# Reshaping a nanobody against an Actinoplanes RidA family protein

The target was a RidA family protein from Actinoplanes: MIEKFNPATVHEPPGYSHVTISSAGRLAHLAGQCPLDLDGKVVGEPGDFDAQTDQVIANCLAVLAAAGAEPGDVVRSVIYVVSSETAVLASVWDRLNASPLAPAFGTASTLLGVAALGFGGQLVEIDLTAALA

The starting nanobody, numbered sequentially along its chain, was: QVQLQESGGGLVQAGGSLRLSCKASGILLSKSFVTWYRQAPGKERELVALITVSGITITVDSVKGRFTISRDNVQNTVYLEMNNLKPEDTAVYYCNAVPTSTGDSYWGQGTQVTVSS

The two are predicted to dock like this:
């Protein structure tokens, strides 16, 4: 059981929830998912936020499924984007919310711009926690 | 007006093959996340395969190596090629499309796949 709510005394969040509460006895803590293909190579041309976002979506779905979870089981998400431009952050957010991973971002979520991520040329990374039945 | 039409379902013996089609009007599947879901009687709908806007594909472990998702941008159609079908693949298969420009979710009416033993 996952409970999501937004207290009336705090602003209405654009698509996420202020609070997610789970009663799960088990949690799946995913490592930050990077836009790497099976050969460990960052996908797309340099600067290609769209290709990298798509690859991170695919990797998150695969790792969630391997853990026995679905996007709706996610209780916490953190989205890292290599950019200082809020328009770029918004574009990544919108693309994530158009994908099958979208239920993961209706939870307690953090979206932030960062100076760099761990792999050369990496632009996007997503950290998820899921509640298991 | 947006419409998604699934076709290609039917009755097939175990080990057989089917190809499902999801043809769209009113949106471009080349600019959409397109997902095949299935729902067996008494079970929740589950993701089977995804093709992303950039063309990255994923299939779930239970169908990996047997099912392939693909897209024909000229015909505005996404396919699910299903080989080596098993009775546990019996379900209604649904096409879902979400254009990245709007985020609006569209569903077809589903096509029945029945795999006899």
């Amino acid at each position: 059981m996952i409970e999501k709510f937004n207290p009336a005394t705090v602003h209405e969040p654009p698509g996420y929830s202020h609070v997610t509460i789970s009663s799960a006895g088990r949690l799946a803590h995913l490592a930050g998912q990077c836009p790497l293909d099976l050969d460990g190579k960052v996908v797309g041309e340099p600067g290609d936020f769209d290709a990298q976002t798509d690859q991170v979506i695919a990797n998150c779905l695969a790792v969630l499924a391997a853990a026995g979870a679905e996007p709706g089981d996610v209780v916490r998400s953190v989205i890292y984007v290599v950019s200082s431009e809020t328009a770029v952050l918004a574009s990544v957010w919108d693309r994530l919310n158009a994908s099958p991973l979208a239920p993961a971002f209706g939870t307690a979520s953090t979206l932030l711009g960062v100076a760099a991520l761990g792999f050369g040329g990496q632009l996007v990374e997503i950290d998820l926690t899921a509640a298991l039945a | 007006q947006v419409q998604l039409q699934e076709s290609g379902g039917g009755l097939v013996q175990a080990g057989g093959s089917l190809r499902l089609s999801c043809k769209a009007s009113g949106i471009l599947l080349s600019k959409s996340f397109v997902t095949w879901y299935r729902q067996a009687p008494g079970k929740e709908r589950e993701l089977v395969a995804l093709i992303t806007v950039s063309g990255i594909t994923i299939t779930v472990d239970s169908v990996k190596g047997r099912f392939t998702i693909s897209r024909d941008n000229v015909q505005n159609t996404v396919y699910l090629e299903m080989n080596n079908l098993k009775p546990e693949d019996t379900a209604v298969y649904y096409c879902n499309a979400v254009p990245t420009s709007t985020g609006d979710s569209y569903w077809g009416q589903g096509t029945q796949v029945t795999v006899s033993s």

All structures and effects on binding were computed rather than measured, so they may be mistaken.

## 1. T100M

We began in the binder's CDR3 with T100M, which was predicted to leave binding about the same. The threonine had only grazed target R95 and A98, while the longer methionine rested against R95. That closer contact brought no evident benefit, and the starting design remained the parent sequence.

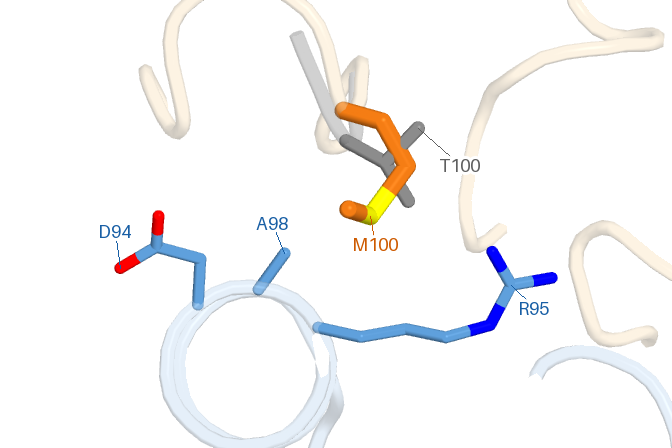
T100M is shown near target D94, R95 and A98, with the old side chain gray, the new one orange and target residues blue. The close-ups each come from a single predicted structure, whose polar contacts are dashed; only those that persist from model to model count as bonds in the text.

## 2. L50F

In CDR2, the replacement L50F was predicted to impair binding. Leucine had sat against target P100, and phenylalanine kept that contact while also reaching target I57 and L61. Why would touching more of the target hurt? Perhaps the rigid ring fitted the space less comfortably, though the contacts alone did not settle it. Leucine stayed.

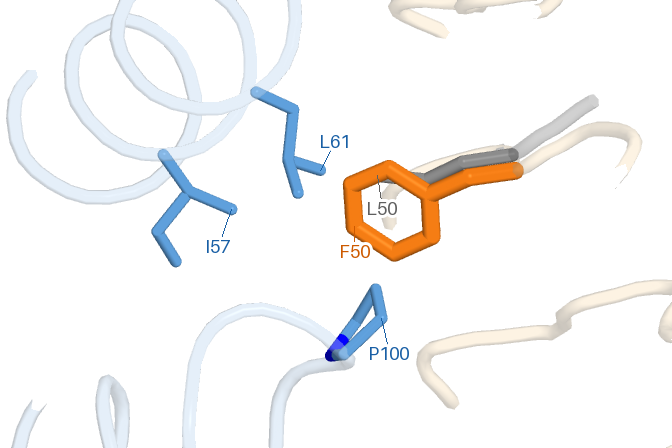
L50F is shown with target I57, L61 and P100.

## 3. T52V

Next came T52V, also in CDR2, and it was predicted to impair binding severely. Threonine had both touched target D54 and formed a hydrogen bond to it. With valine, the nanobody could not be placed reliably on the target. These side chains are almost the same shape, but valine has a methyl group in place of the hydroxyl, so the lost hydrogen bond was the likely cause. The parent sequence kept T52.

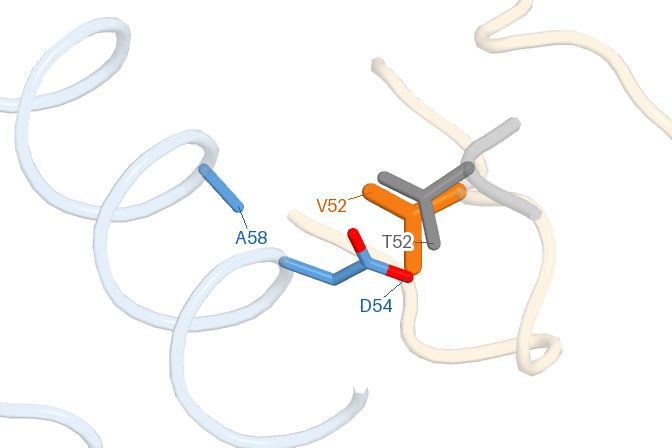
T52V appears beside target D54 and A58.

## 4. S54Y

Two positions along, S54Y was predicted to impair binding greatly. The binder's serine had nestled against target D54, making hydrogen bonds that included one through the backbone. The tyrosine variant gave no trustworthy model of the complex and was dropped. Tyrosine also has a hydroxyl, but carries it at the far end of a large ring, probably too far out for such a close arrangement.

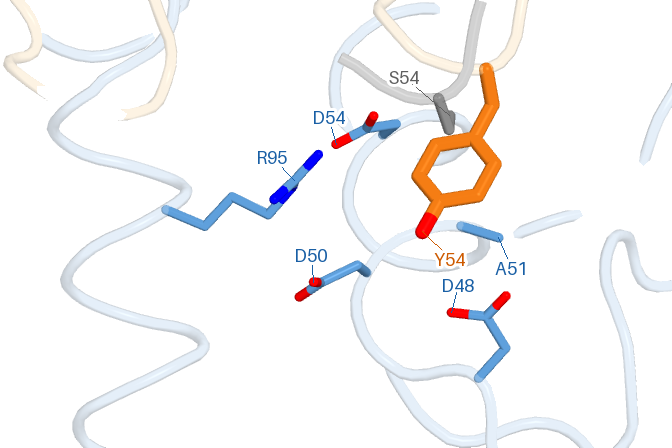
S54Y is shown among target D48, D50, A51, D54 and R95.

## 5. F33M+S54N

This round combined CDR1 and CDR2 replacements as F33M+S54N, a pair predicted to impair binding sharply. The binder's F33 had spread across target D54, I57, R95, A98, S99 and P100, while its S54 held target D54. No dependable binding arrangement emerged, and neither replacement was kept. Losing the broad ring, disturbing the serine's hydrogen bonds, or both could have been responsible.

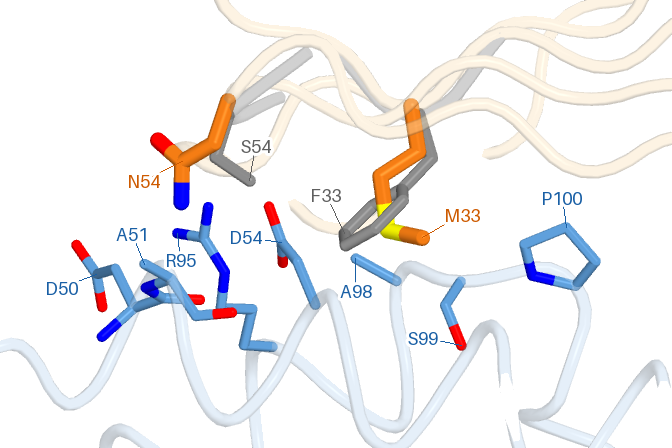
F33M+S54N is overlaid on the earlier design's pose, with target residues including D54, R95, A98 and P100.

## 6. I58W

At the end of CDR2, I58W was predicted to impair binding by a wide margin. Isoleucine had lain against A58, L61 and A62, a nonpolar patch on a target helix. With tryptophan, the nanobody's placement became uncertain. The fused rings may have been too bulky for that surface, despite their nonpolar character. The parent sequence was unchanged.

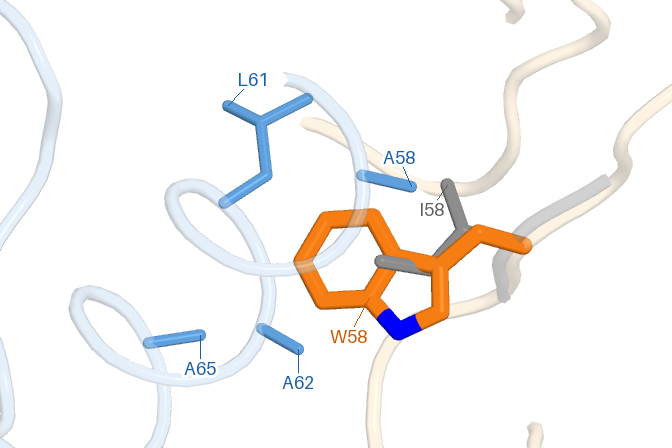
I58W is overlaid on the earlier design's pose, beside target A58, L61, A62 and A65.

## 7. I58V

At the same position, I58V was predicted to improve binding. Valine, one carbon smaller, kept the contact with target A58 and gave up those with L61 and A62. The contacts did not explain the gain, although a shorter side chain might have let the surrounding loop settle more easily. This variant became the parent sequence.

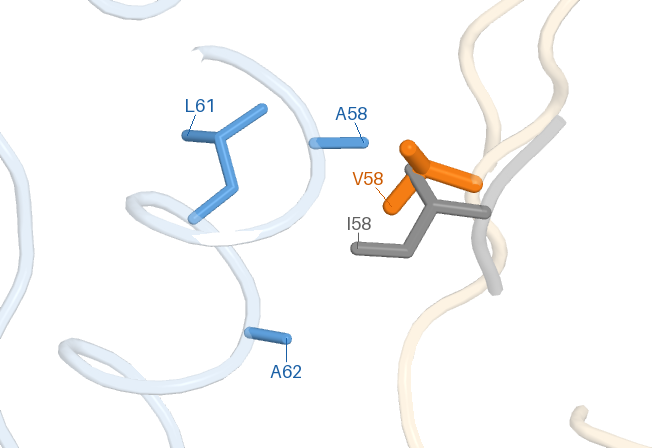
I58V is shown with target A58, L61 and A62.

## 8. V53P

The CDR2 replacement V53P was predicted to improve binding. Proline leaned on target R95 just as valine had, and the binder's F33 picked up a contact with target P100, one also seen in the starting design. Because proline restricts the backbone, it plausibly steadied the turn between the binder's hydrogen-bonding T52 and S54. P53 was carried forward.

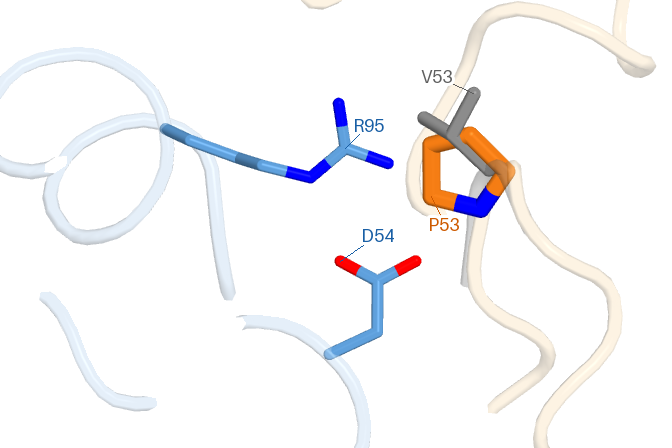
V53P appears beside target D54 and R95.

## 9. T52Y

Back at binder position 52, T52Y was predicted to impair binding drastically. Where threonine had made its hydrogen bond to target D54, tyrosine left no convincing complex to inspect. Taken with the valine result, this suggested that the site needed a hydroxyl held close to the backbone. Threonine was retained.

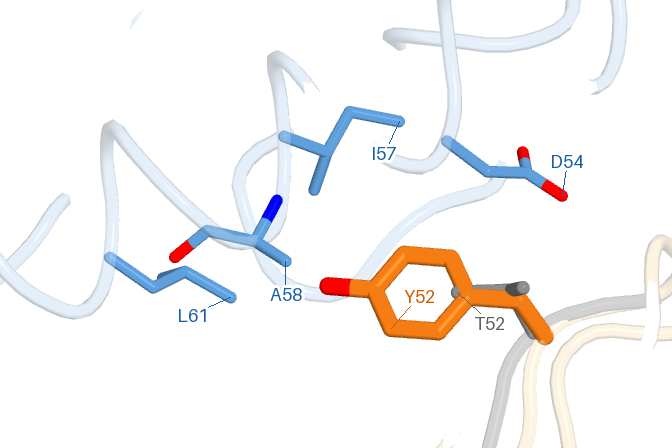
T52Y is shown with target D54, I57, A58 and L61.

## 10. S32N

For S32N, in CDR1, predicted binding was essentially unchanged. Neither serine nor asparagine made lasting contact with the target, even though the binder's neighboring F33 was deeply involved. Exchanging one small polar group for another apparently mattered little here, and the parent sequence kept serine.

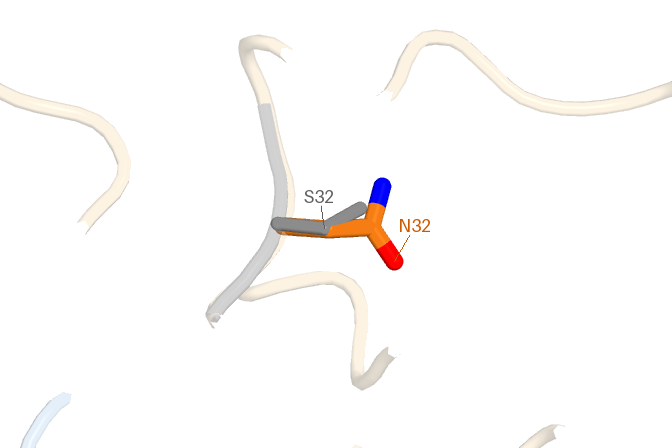
S32N is shown with no target residue near enough to draw.

## 11. T100D

In CDR3, T100D was predicted to impair binding. Threonine had only brushed target R95 and A98, whereas aspartate formed a salt bridge with R95, and the binder's framework L47 gained a contact with target L61. Those additions looked attractive, but a charged group must shed water to enter an interface, and the salt bridge may not have repaid that cost. The replacement was discarded.

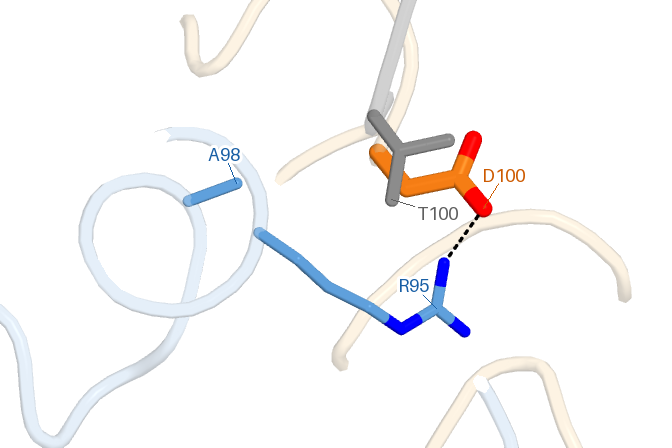
T100D appears with target R95 and A98.

## 12. I56V+V58Y

Together, the CDR2 replacements I56V+V58Y were predicted to improve binding. V56 preserved the isoleucine's contacts with target D54 and Q55. At binder position 58, valine had touched only target A58, while tyrosine covered A58, L61 and A62 and formed a hydrogen bond to the backbone of L61. Elsewhere, the binder's T35 lost contact with target P100.

A flat ring with a polar tip seemed well suited to this helix, though the round could not separate the two contributions. Both replacements entered the parent sequence.

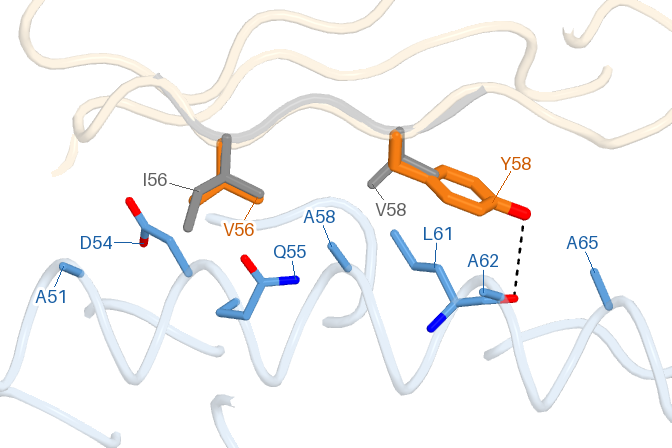
I56V+V58Y is shown with target residues including D54, Q55, A58, L61 and A62.

## 13. T57I

Between those two binder positions, T57I was predicted to make little difference to binding. Threonine had made only glancing contact with target A58, and isoleucine made no persistent contact at all. The added nonpolar surface apparently found no partner, and the replacement was not kept.

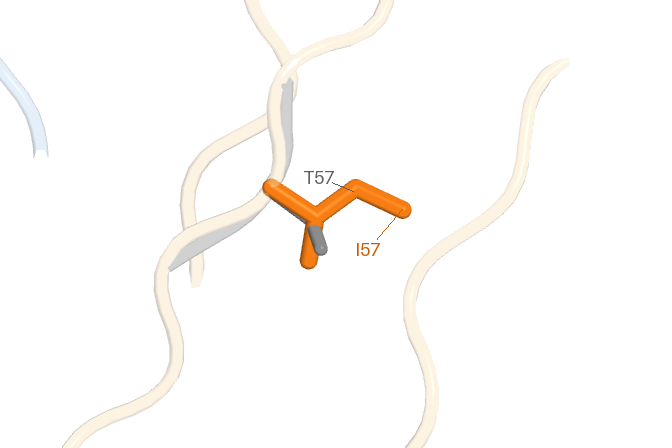
T57I is shown without target residues, none being close enough to draw.

## 14. P99Y

With P99Y in CDR3, predicted binding stayed roughly level. Proline had skimmed target A98, tyrosine found no steady hold on the target, and the binder's T100 lost the contact it was by then making with target R95. This part of the loop seemed to contribute little directly. The parent sequence retained P99.

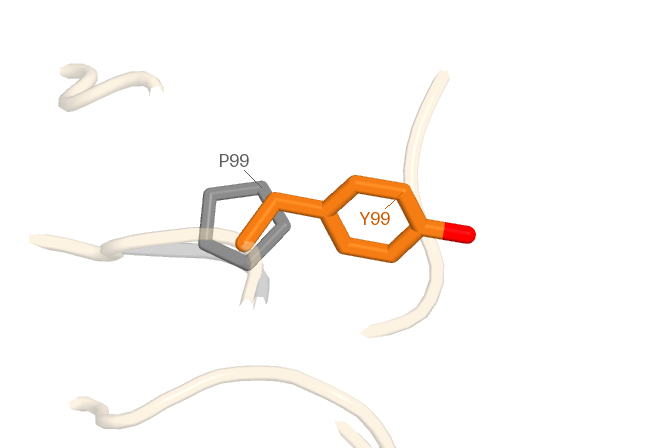
P99Y is shown with no target residue within drawing distance.

## 15. L50G

The CDR2 replacement L50G was predicted to impair binding. Removing the side chain removed its contact with target P100, and the binder's Y58 now touched P100 while losing target A62, perhaps shifting toward the vacancy. Since phenylalanine had also fared worse, a medium-sized nonpolar side chain appeared to fit best. Leucine was kept.

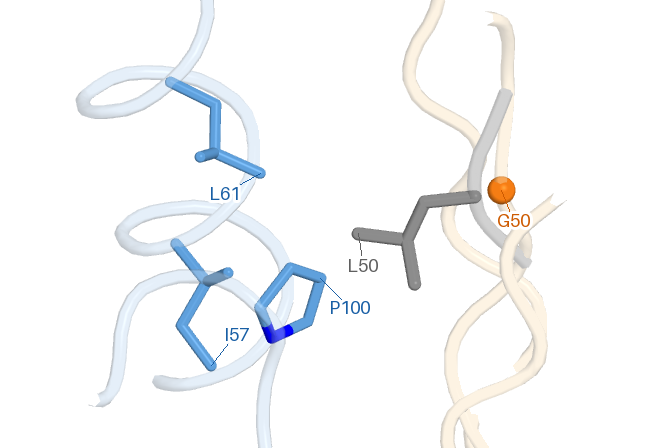
L50G appears with target I57, L61 and P100.

## 16. Y58M

Returning to the end of CDR2, we had Y58M, which was predicted to impair binding. Methionine still lay against target A58 and L61, but lacked the contact with A62 and the hydrogen bond to the L61 backbone. The binder's T100 also lost touch with target R95. This single replacement supported a role for tyrosine itself, whether through its ring, its hydroxyl or both. Y58 stayed.

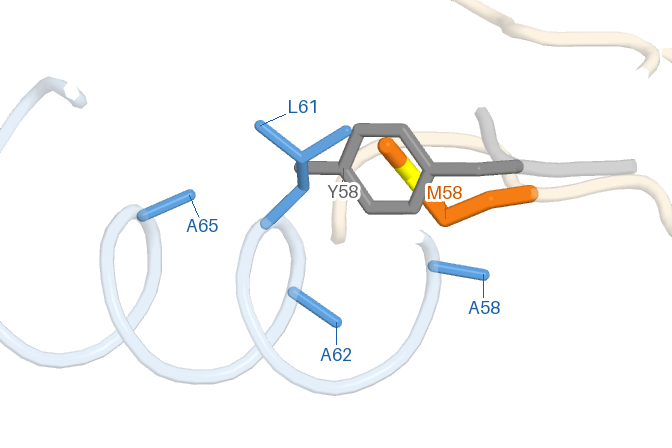
Y58M is shown beside target A58, L61, A62 and A65.

## 17. P53T

In the CDR2 turn, P53T was predicted to impair binding. Threonine made a hydrogen bond to target R95 where proline had rested against it. Meanwhile, the binder's F33 lost contact with target P100, and its T100 with target R95. The new bond may have been too little compensation for a looser loop and reduced packing. Proline remained.

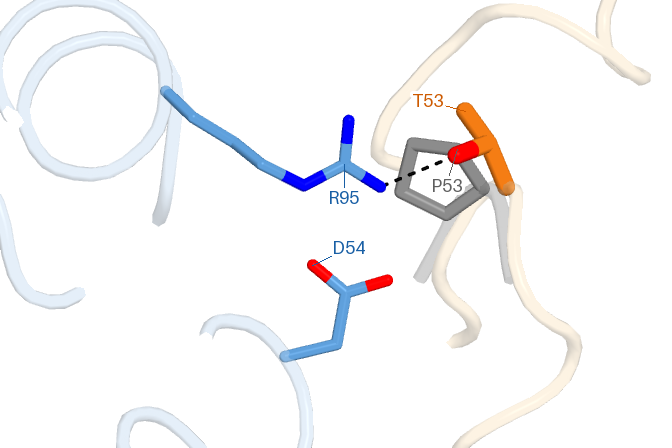
P53T appears with target D54 and R95.

## What the predictions favored

The best design carried V53P+I56V+I58Y relative to the start. Together, these replacements were predicted to improve binding greatly, and the interface was modelled with confidence.

Its sequence was: QVQLQESGGGLVQAGGSLRLSCKASGILLSKSFVTWYRQAPGKERELVALITPSGVTYTVDSVKGRFTISRDNVQNTVYLEMNNLKPEDTAVYYCNAVPTSTGDSYWGQGTQVTVSS

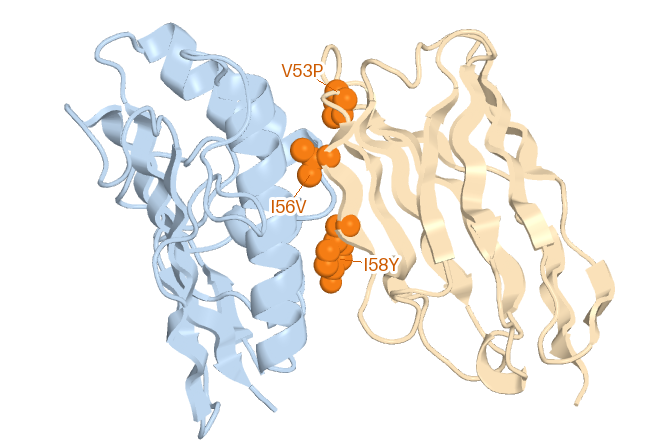
The whole final complex is shown with the target pale blue, the binder pale orange and the side chains that differ from the start as orange spheres.

So what did this target want from a binder? Above all, the predictions favored short hydroxyl-bearing side chains around target D54, supplied by the binder's T52 and S54. Every variant that altered either fared far worse. Between them, proline was the preferred residue against target R95, possibly because it held the turn in shape.

Around that polar center, the predictions favored well-fitted nonpolar contacts. The binder's F33 spanned the two target helices and the loop bearing P100, although it was never replaced alone. Binder L47 and L50 met target P100, and V98 met target A98. Along the helix bearing target D54, binder V56 touched D54 and Q55, while tyrosine at binder position 58 both covered the nonpolar patch and reached the backbone of target L61.

The choices to avoid were tryptophan or methionine at binder position 58, phenylalanine or glycine at 50, and bulky rings at 52 or 54. New polar bonds to target R95, from threonine at binder position 53 or aspartate at 100, also came with poorer predicted binding, and the replacements tried at 32, 57 and 99 offered nothing. Overall, the predictions favored preserving the hydrogen bonds to target D54 and matching each surrounding side chain to its space.